# Minibinder design against a putative PIN family toxin

The target was the putative toxin component (PIN family) of a toxin-antitoxin system from Pseudomonadota, possibly a single domain of it.

Target sequence: MTVAADGAVVSAPIVIDNNVVLDLLVFADPATALLKEQLAVGRWRWIATRSMRDELAAVLQYPHMQHVMAGRGVDPDQVLAAVEAGAQWLDPAPKASVTCKDKDDQKFIDLAVQHGAMLLSKDKAVLCMRKRLLALGVLAQIAIK

Starting binder: QKLSKKTKKFIKKKALEYYQELLEKLDSSSDSGDSAEKKAEREKLKAKIAELEDFLKNFDDDD

This is the structural model for those sequences.
């Protein structure tokens, strides 16, 4: 629980890469167990944009993903509903002063920089920028520790 | 909307892990031995695993 100077409970902003969202909501990856707990108790304000949701929706339609979800008893519509209910939906951020080699990751970096958010990503292209991102107020890491 | 190569790789790694888990569960089932249905499912899983392993072998070079 994060407490502001006036005693109010303040959740910190977090931006979550779609692959981490899948680990959280589809694969139940043990590395996301603490993230799940902390989201449930309001420790994090999960922020996202519509394009991130649309990309996730496309990922859930990919054949291998559908096979795994069916076998695990995971409903793609319920996954999207959980994302829509769990995230705060914001406008796309302007391009940050740093550029990721993987252009599909740029939107997550831009949003995280705009809000000084923690950025969860497993992407090597993002993680190699950790020092530059930290200089912009963004802690980039693979998982909540 | 098209999926990036990195996203496809991630999904295929997770699918491989899942199919390997299913094969292990199938092989640890009942003492009654193999039915024709169980043998057919095993061969389907092995084929999916082999296809994914071959695809990912070409991606393990991070370049």
């Amino acid at each position: 629980m994060t407490v502001a100077a006036d005693g109010a409970v303040v959740s910190a902003p977090i931006v979550i890469d779609n692959n981490v969202v899948l680990d959280l909501l589809v694969f139940a990856d043990p590395a996301t167990a603490l993230l799940k707990e902390q989201l449930a108790v309001g420790r994090w304000r999960w922020i996202a944009t519509r394009s991130m949701r649309d990309e996730l929706a496309a990922v859930l339609q990919y054949p291998h993903m559908q096979h795994v979800m069916a076998g695990r008893g995971v409903d793609p519509d319920q996954v999207l509903a959980a994302v829509e209910a769990g995230a705060q939906w914001l406008d796309p951020a302007p391009k940050a002063s740093v550029t990721c080699k993987d252009k599909d990751d740029q939107k997550f970096i831009d949003l995280a920089v705009q809000h000084g958010a923690m950025l969860l990503s497993k992407d090597k292209a993002v993680l190699c920028m950790r020092k530059r991102l930290l200089a912009l107020g963004v802690l980039a890491q693979i998982a909540i520790k | 909307q098209k999926l990036s190569k990195k996203t496809k790789k991630f999904i295929k790694k997770k699918a491989l892990e899942y199919y390997q888990e299913l094969l292990e569960k199938l092989d640890s089932s009942s003492d009654s031995g193999d039915s024709a249905e169980k043998k057919a499912e095993r061969e389907k899983l092995k084929a999916k695993i082999a296809e994914l392993e071959d695809f990912l072998k070409n991606f393990d070079d991070d370049d």

All structures, and every verdict on whether a change strengthened, weakened or preserved binding, were computed rather than measured.

## 1. Binder position 18

The first candidate, p.Tyr18Asp, was predicted to bind more weakly than the starting design, which remained the incumbent. From helix 1, the tyrosine had rested against the target's Val68, Gly71 and Arg72 and hydrogen-bonded to the Gly71 backbone. Aspartate offered only a salt bridge to Arg72, apparently too little to replace the broad ring.

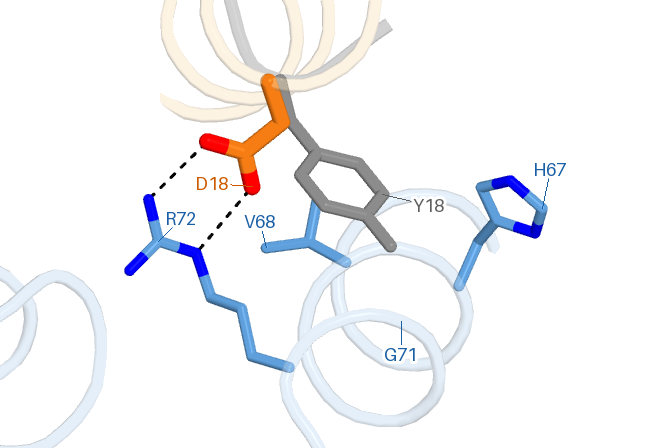
p.Tyr18Asp, with the old side chain in gray, the new one in orange and target His67, Val68, Gly71 and Arg72 in blue. The close-ups each come from a single predicted structure, whose polar contacts are dashed; the text counts only contacts that most of the models share.

## 2. Binder position 12

With p.Lys12Ile, predicted binding was about the same, and the incumbent stayed. Lysine had lain against target Tyr62 and His64, while isoleucine touched only His64. This helix 1 position seemed to need neither the charge nor the longer reach.

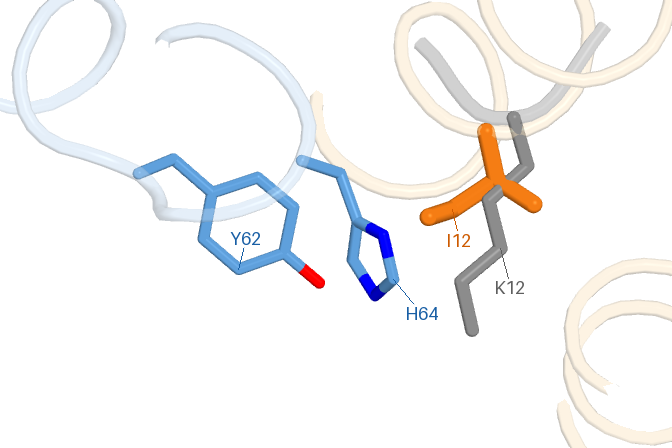
p.Lys12Ile beside target Tyr62 and His64.

## 3. Binder positions 8 and 15

Together, p.Lys8Leu and p.Ala15Pro were predicted to bind far more tightly, and this candidate became the incumbent. Both sites lay in helix 1. Leu8 lacked the lysine's steady contact with target Tyr62, while Pro15 kept the alanine's contact with target His64 and added Val68.

Binder Tyr19 gained packing and a hydrogen bond with His64, and binder Thr7 bonded to target Glu55. Binder Ile11 and Lys12 left His64, and binder Lys6 lost its salt bridge to target Asp102. Proline can bend a helix and may have reseated this one, but neither change was tested alone.

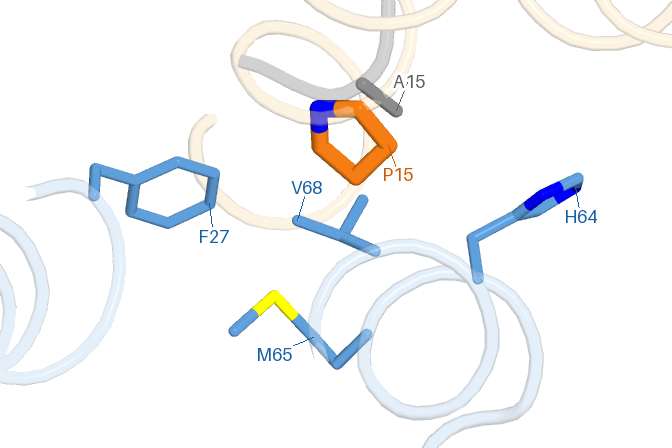
p.Ala15Pro with target Phe27, His64, Met65 and Val68.

## 4. Binder positions 6 and 51

Combining p.Lys6His with p.Glu51Ser was expected to make little difference, and neither was kept. In helix 1, Lys6 had formed salt bridges with target Asp17 and Asp105, whereas histidine merely touched Asp123, as lysine also had. In helix 2, serine gave up Glu51's hydrogen bond to target His64. Binder Ser4, Thr7 and Ile11 also lost contacts, so the modelled interface did not explain the even result.

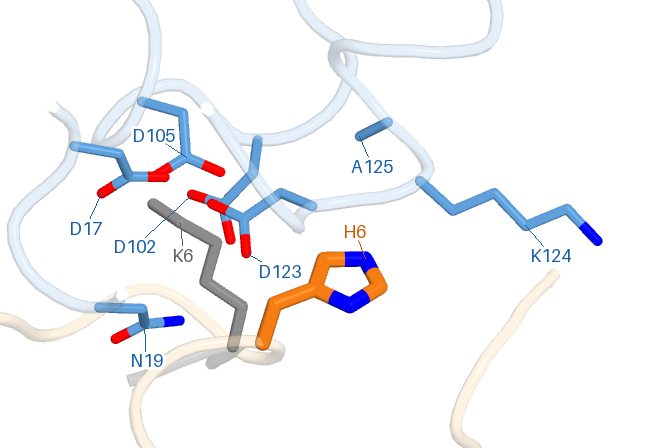
p.Lys6His among target Asp17, Asp102, Asp105 and Asp123.

## 5. Binder positions 2 and 10

The pair p.Lys2Ser and p.Phe10Asn was expected to hurt badly and was dropped. Lys2, in the N-terminal loop, had only grazed target Glu55, and serine made no lasting contact. Phe10, in helix 1, had covered target Asn19, Leu22, Asp23 and Phe27, of which asparagine reached just Asn19. Losing the ring was the likelier cause, though the pairing left that unproven.

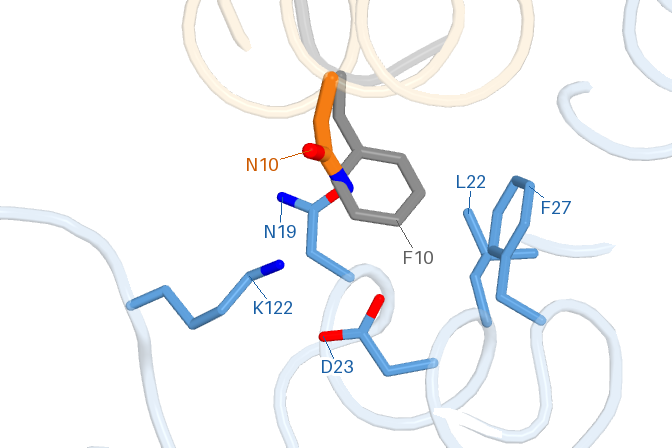
p.Phe10Asn facing target Asn19, Leu22, Asp23 and Phe27.

## 6. Binder position 6

Much weaker binding was predicted for p.Lys6Ile, so lysine stayed. Isoleucine touched target Asp123 but could not form the salt bridges to Asp17 and Asp105, and binder Tyr18 slipped off target Arg72. Histidine had lost the same bridges in candidate 4 without a net penalty. The trouble may therefore have been a wholly nonpolar, branched side chain among carboxylates.

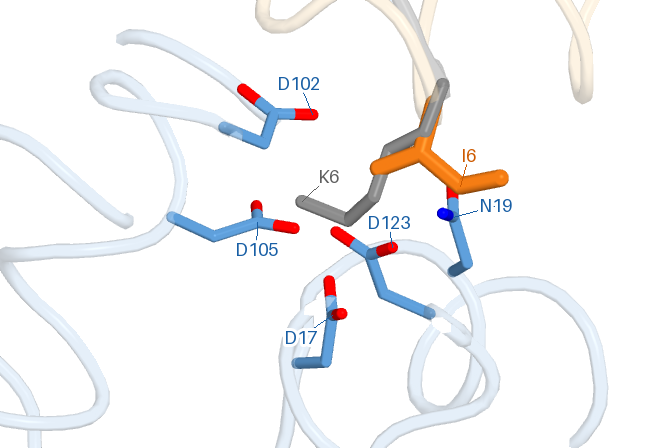
p.Lys6Ile near target Asp17, Asp102, Asp105 and Asp123.

## 7. Binder position 51

The p.Glu51Arg candidate was predicted to bind far worse and was set aside. Glutamate had hydrogen-bonded to target His64; with arginine, the binder could not be placed reliably, so its contacts were unknown. Since serine had been tolerated in candidate 4, arginine's bulk or positive charge was a more plausible cause than the missing bond alone.

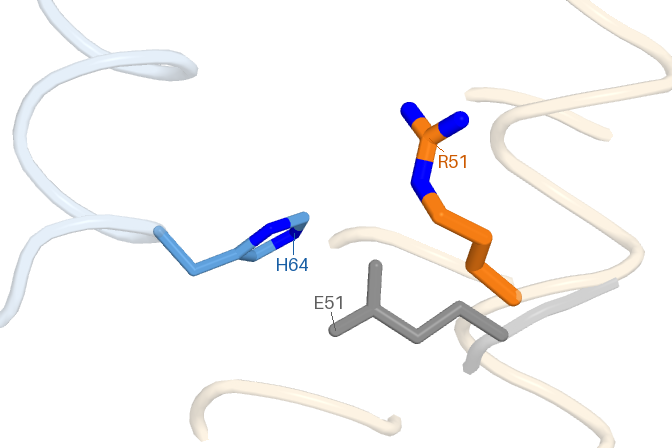
p.Glu51Arg next to target His64.

## 8. Binder position 19

A steep fall in predicted binding followed p.Tyr19Ala, leaving the incumbent in place. This helix 1 tyrosine had hydrogen-bonded to target His64 and leaned on His64 and His67. The candidate yielded no trustworthy model of the complex, but a methyl group presumably could replace neither the ring nor its hydroxyl.

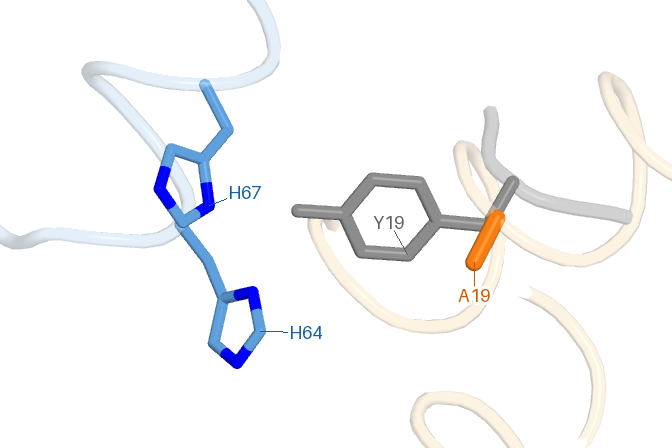
p.Tyr19Ala laid onto the earlier design's pose, with target His64 and His67.

## 9. Binder position 3

The change p.Leu3Ile was expected to help and was carried forward into a new incumbent. In the previous one, this N-terminal loop residue had touched only target Val59; isoleucine also reached Ala58 and Tyr62. The two side chains are equal in size, so branching nearer the backbone probably suited this nonpolar surface, outweighing the loss of binder Thr7's hydrogen bond to target Glu55.

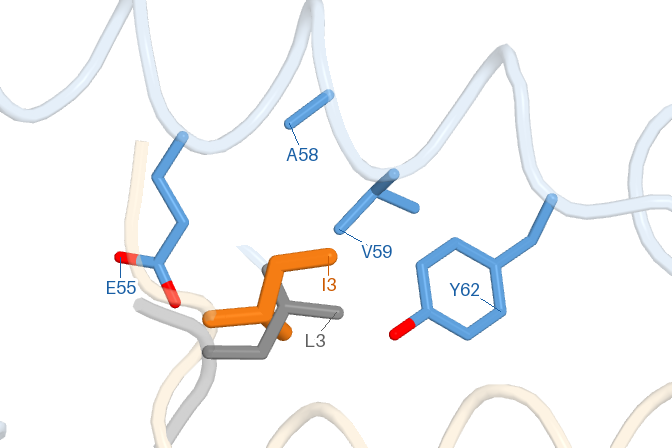
p.Leu3Ile against target Ala58, Val59 and Tyr62.

## 10. Binder position 52

Predicted binding was far weaker with p.Leu52Ala, which was not adopted. Leucine had reached from helix 2 to target His64, and alanine fell short. Binder Tyr19 also lost its packing and hydrogen bond with His64, suggesting that Leu52 supported the arrangement around that histidine. Binder Gln1 left target Ala58, and a new salt bridge from binder Lys2 to target Asp104 and a contact from binder Thr7 to target Val59 did not compensate.

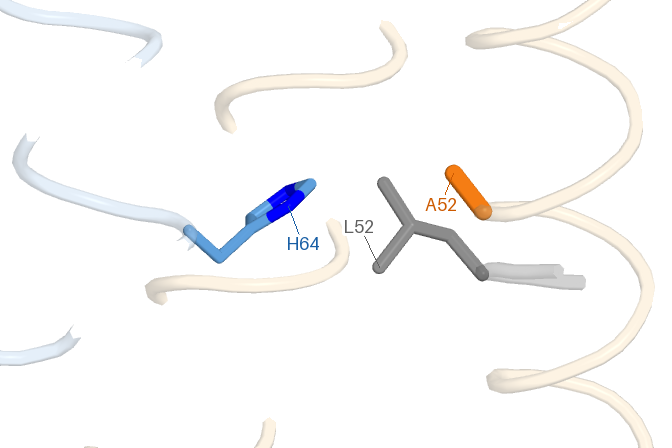
p.Leu52Ala beside target His64.

## 11. Binder positions 51 and 52

Making p.Glu51Asp and p.Leu52Ala together was expected to hurt greatly, and the incumbent stood. Both shortened side chains that had met target His64, one by hydrogen bonding and the other by packing. The candidate's placement was too uncertain to read contacts from. As p.Leu52Ala alone had carried a heavy penalty, the aspartate's share could not be judged.

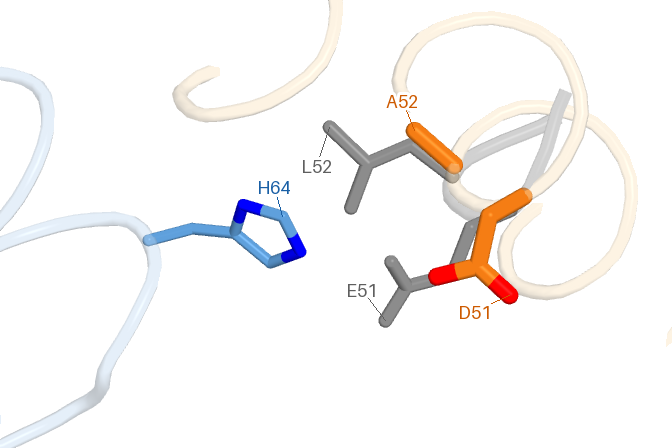
p.Glu51Asp and p.Leu52Ala laid onto the earlier design's pose, with target His64.

## 12. Binder positions 1 and 11

A candidate carrying p.Gln1Asn and p.Ile11Tyr was predicted to bind much worse and was discarded. Asn1 lost the terminal glutamine's contacts with target Asp54, Glu55 and Ala58. In helix 1, Ile11 had nestled against target Val59, Tyr62 and Met65. Tyrosine kept Val59 but otherwise lay against target Asn18, Asn19 and Leu22 and hydrogen-bonded to Glu55.

Binder Phe10 picked up target Lys122, while binder Ser4 lost its hydrogen bonds to Glu55 and its contact with target Asp104. The larger ring may have displaced the binder's N-terminus, although the change at position 1 could also have done so.

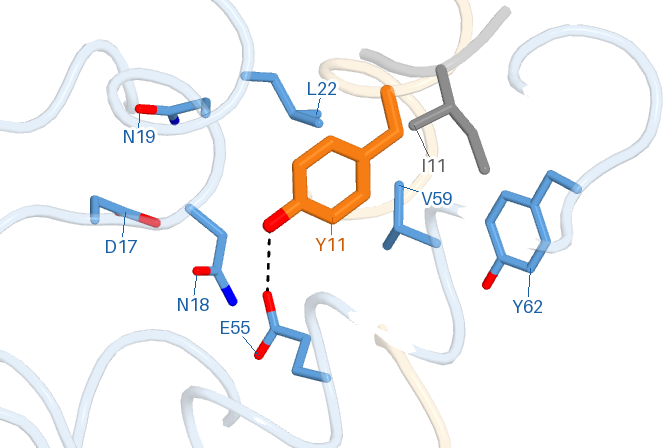
p.Ile11Tyr among target Asn18, Asn19, Leu22, Glu55, Val59 and Tyr62.

## 13. Binder position 48

Tighter binding was predicted for p.Lys48Tyr, making it the incumbent. The helix 2 lysine had touched target His64 alone, whereas tyrosine spanned His64 and His67, probably because a flat ring sits well against histidines. Binder Glu51 also settled against His64, and binder Lys6 gained a salt bridge to target Asp123.

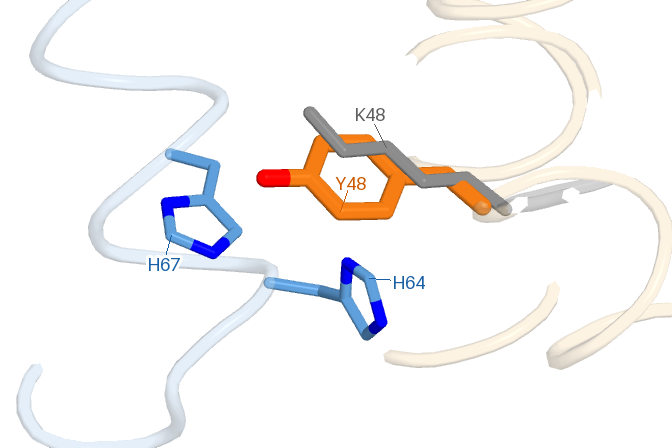
p.Lys48Tyr with target His64 and His67.

## 14. Binder positions 51 and 52

On the Tyr48 incumbent, p.Glu51Asp with p.Leu52Ala was again predicted to bind far more weakly, and both were rejected. Neither new side chain kept a steady contact with the target. Binder Tyr48 also came off target His64, binder Tyr19 lost its hydrogen bond there, and binder Lys6 lost its bridge to target Asp123. The residues around His64 appeared to depend on one another.

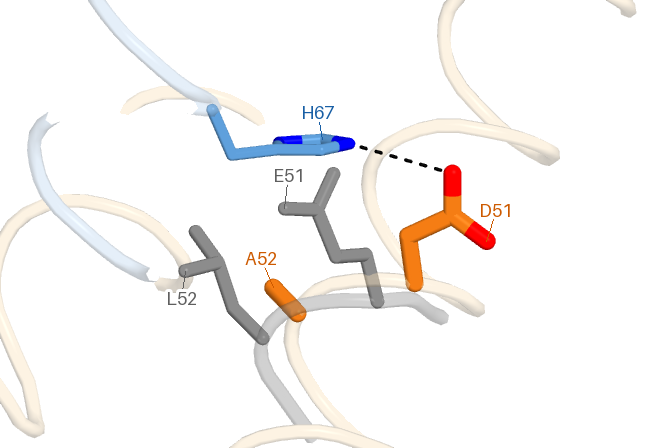
p.Glu51Asp and p.Leu52Ala near target His67, with the old binder laid onto the new pose.

## 15. Binder position 55

The change p.Phe55Asp was expected to neither help nor hurt appreciably, and phenylalanine was retained. Neither side chain at this helix 2 position made sustained contact with the target, which probably explained why so drastic a swap mattered so little.

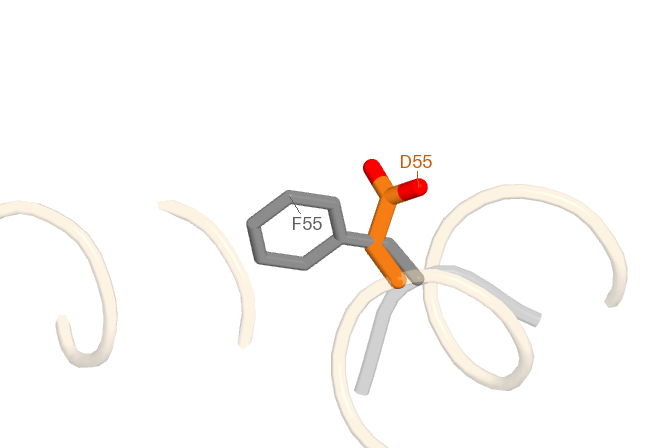
p.Phe55Asp, with no target residue close enough to be drawn.

## 16. Binder position 52

Tried alone on the Tyr48 incumbent, p.Leu52Ala was expected to hurt severely, so leucine remained. The contact with target His64 vanished again, and binder Thr7 gained one with target Val59. This time binder Tyr19 kept its interactions, suggesting that the leucine mattered in its own right, through packing on His64 or perhaps by steadying the binder's helices.

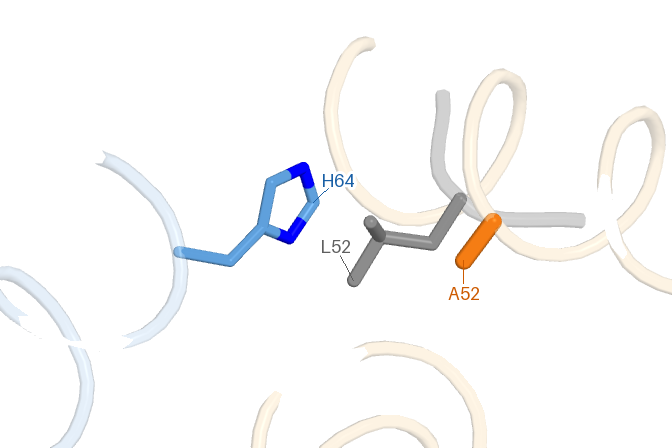
p.Leu52Ala opposite target His64.

## 17. Binder position 10

For p.Phe10Tyr, predicted binding was essentially unchanged, and the incumbent was kept. Tyrosine still covered target Asn19, Asp23 and Phe27 and added hydrogen bonds to Asp23 and Lys122, but no longer touched Leu22. Binder Lys14 lost its salt bridges to target Asp23 and Asp29, as did binder Lys6 to target Asp123. Gains and losses seemed to cancel.

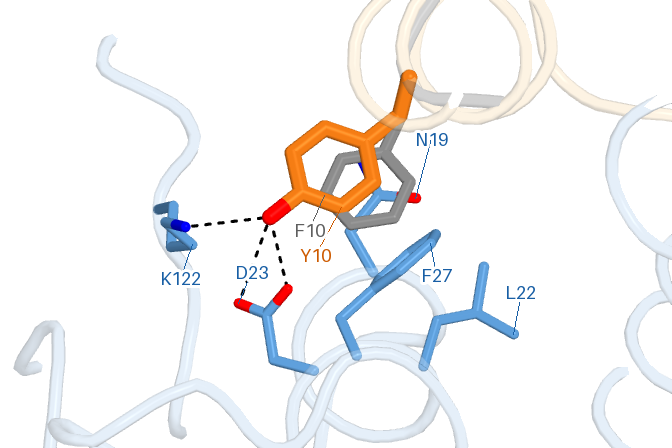
p.Phe10Tyr with target Asn19, Leu22, Asp23, Phe27 and Lys122.

## The final design

The best design was candidate 13, carrying p.Leu3Ile, p.Lys8Leu, p.Ala15Pro and p.Lys48Tyr. It was predicted to bind far more tightly than the starting design, with a confidently modelled interface.

Final binder: QKISKKTLKFIKKKPLEYYQELLEKLDSSSDSGDSAEKKAEREKLKAYIAELEDFLKNFDDDD

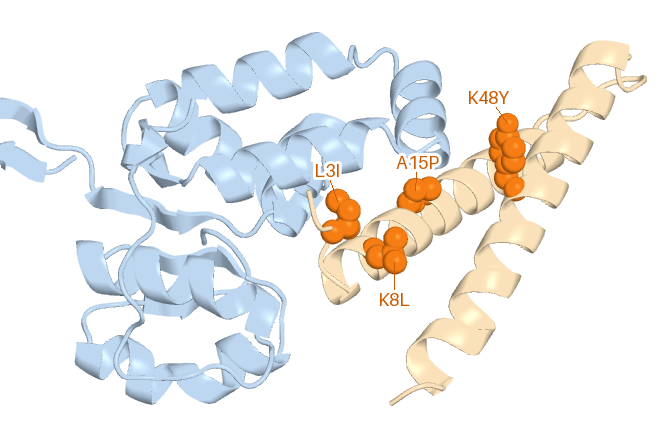
The final complex, with the target in pale blue, the binder in pale orange and side chains that differ from the start as orange spheres.

## What the predictions favored

The predictions favored surrounding target His64 with binder Tyr19, Tyr48, Glu51 and Leu52, with the Tyr48 ring extending to target His67. Pro15 sat alongside, though its benefit was seen only together with Leu8. Alanine at binder position 19 or 52 and arginine at 51 were strongly disfavored.

Elsewhere on the binder, the models preferred tyrosine at 18 against target Val68 and Arg72, and an aromatic ring at 10 against target Asn19, Asp23 and Phe27. Isoleucine suited positions 3 and 11, on the target surface around Val59 and Tyr62. Lys6 and Lys14 met the target's aspartates, and position 6 appeared to need a charged or polar side chain. Positions 12 and 55 tolerated the changes tried.

Overall, the predictions argued against shrinking well-packed side chains or trading them for a lone salt bridge, and against putting a nonpolar residue among the target's aspartates.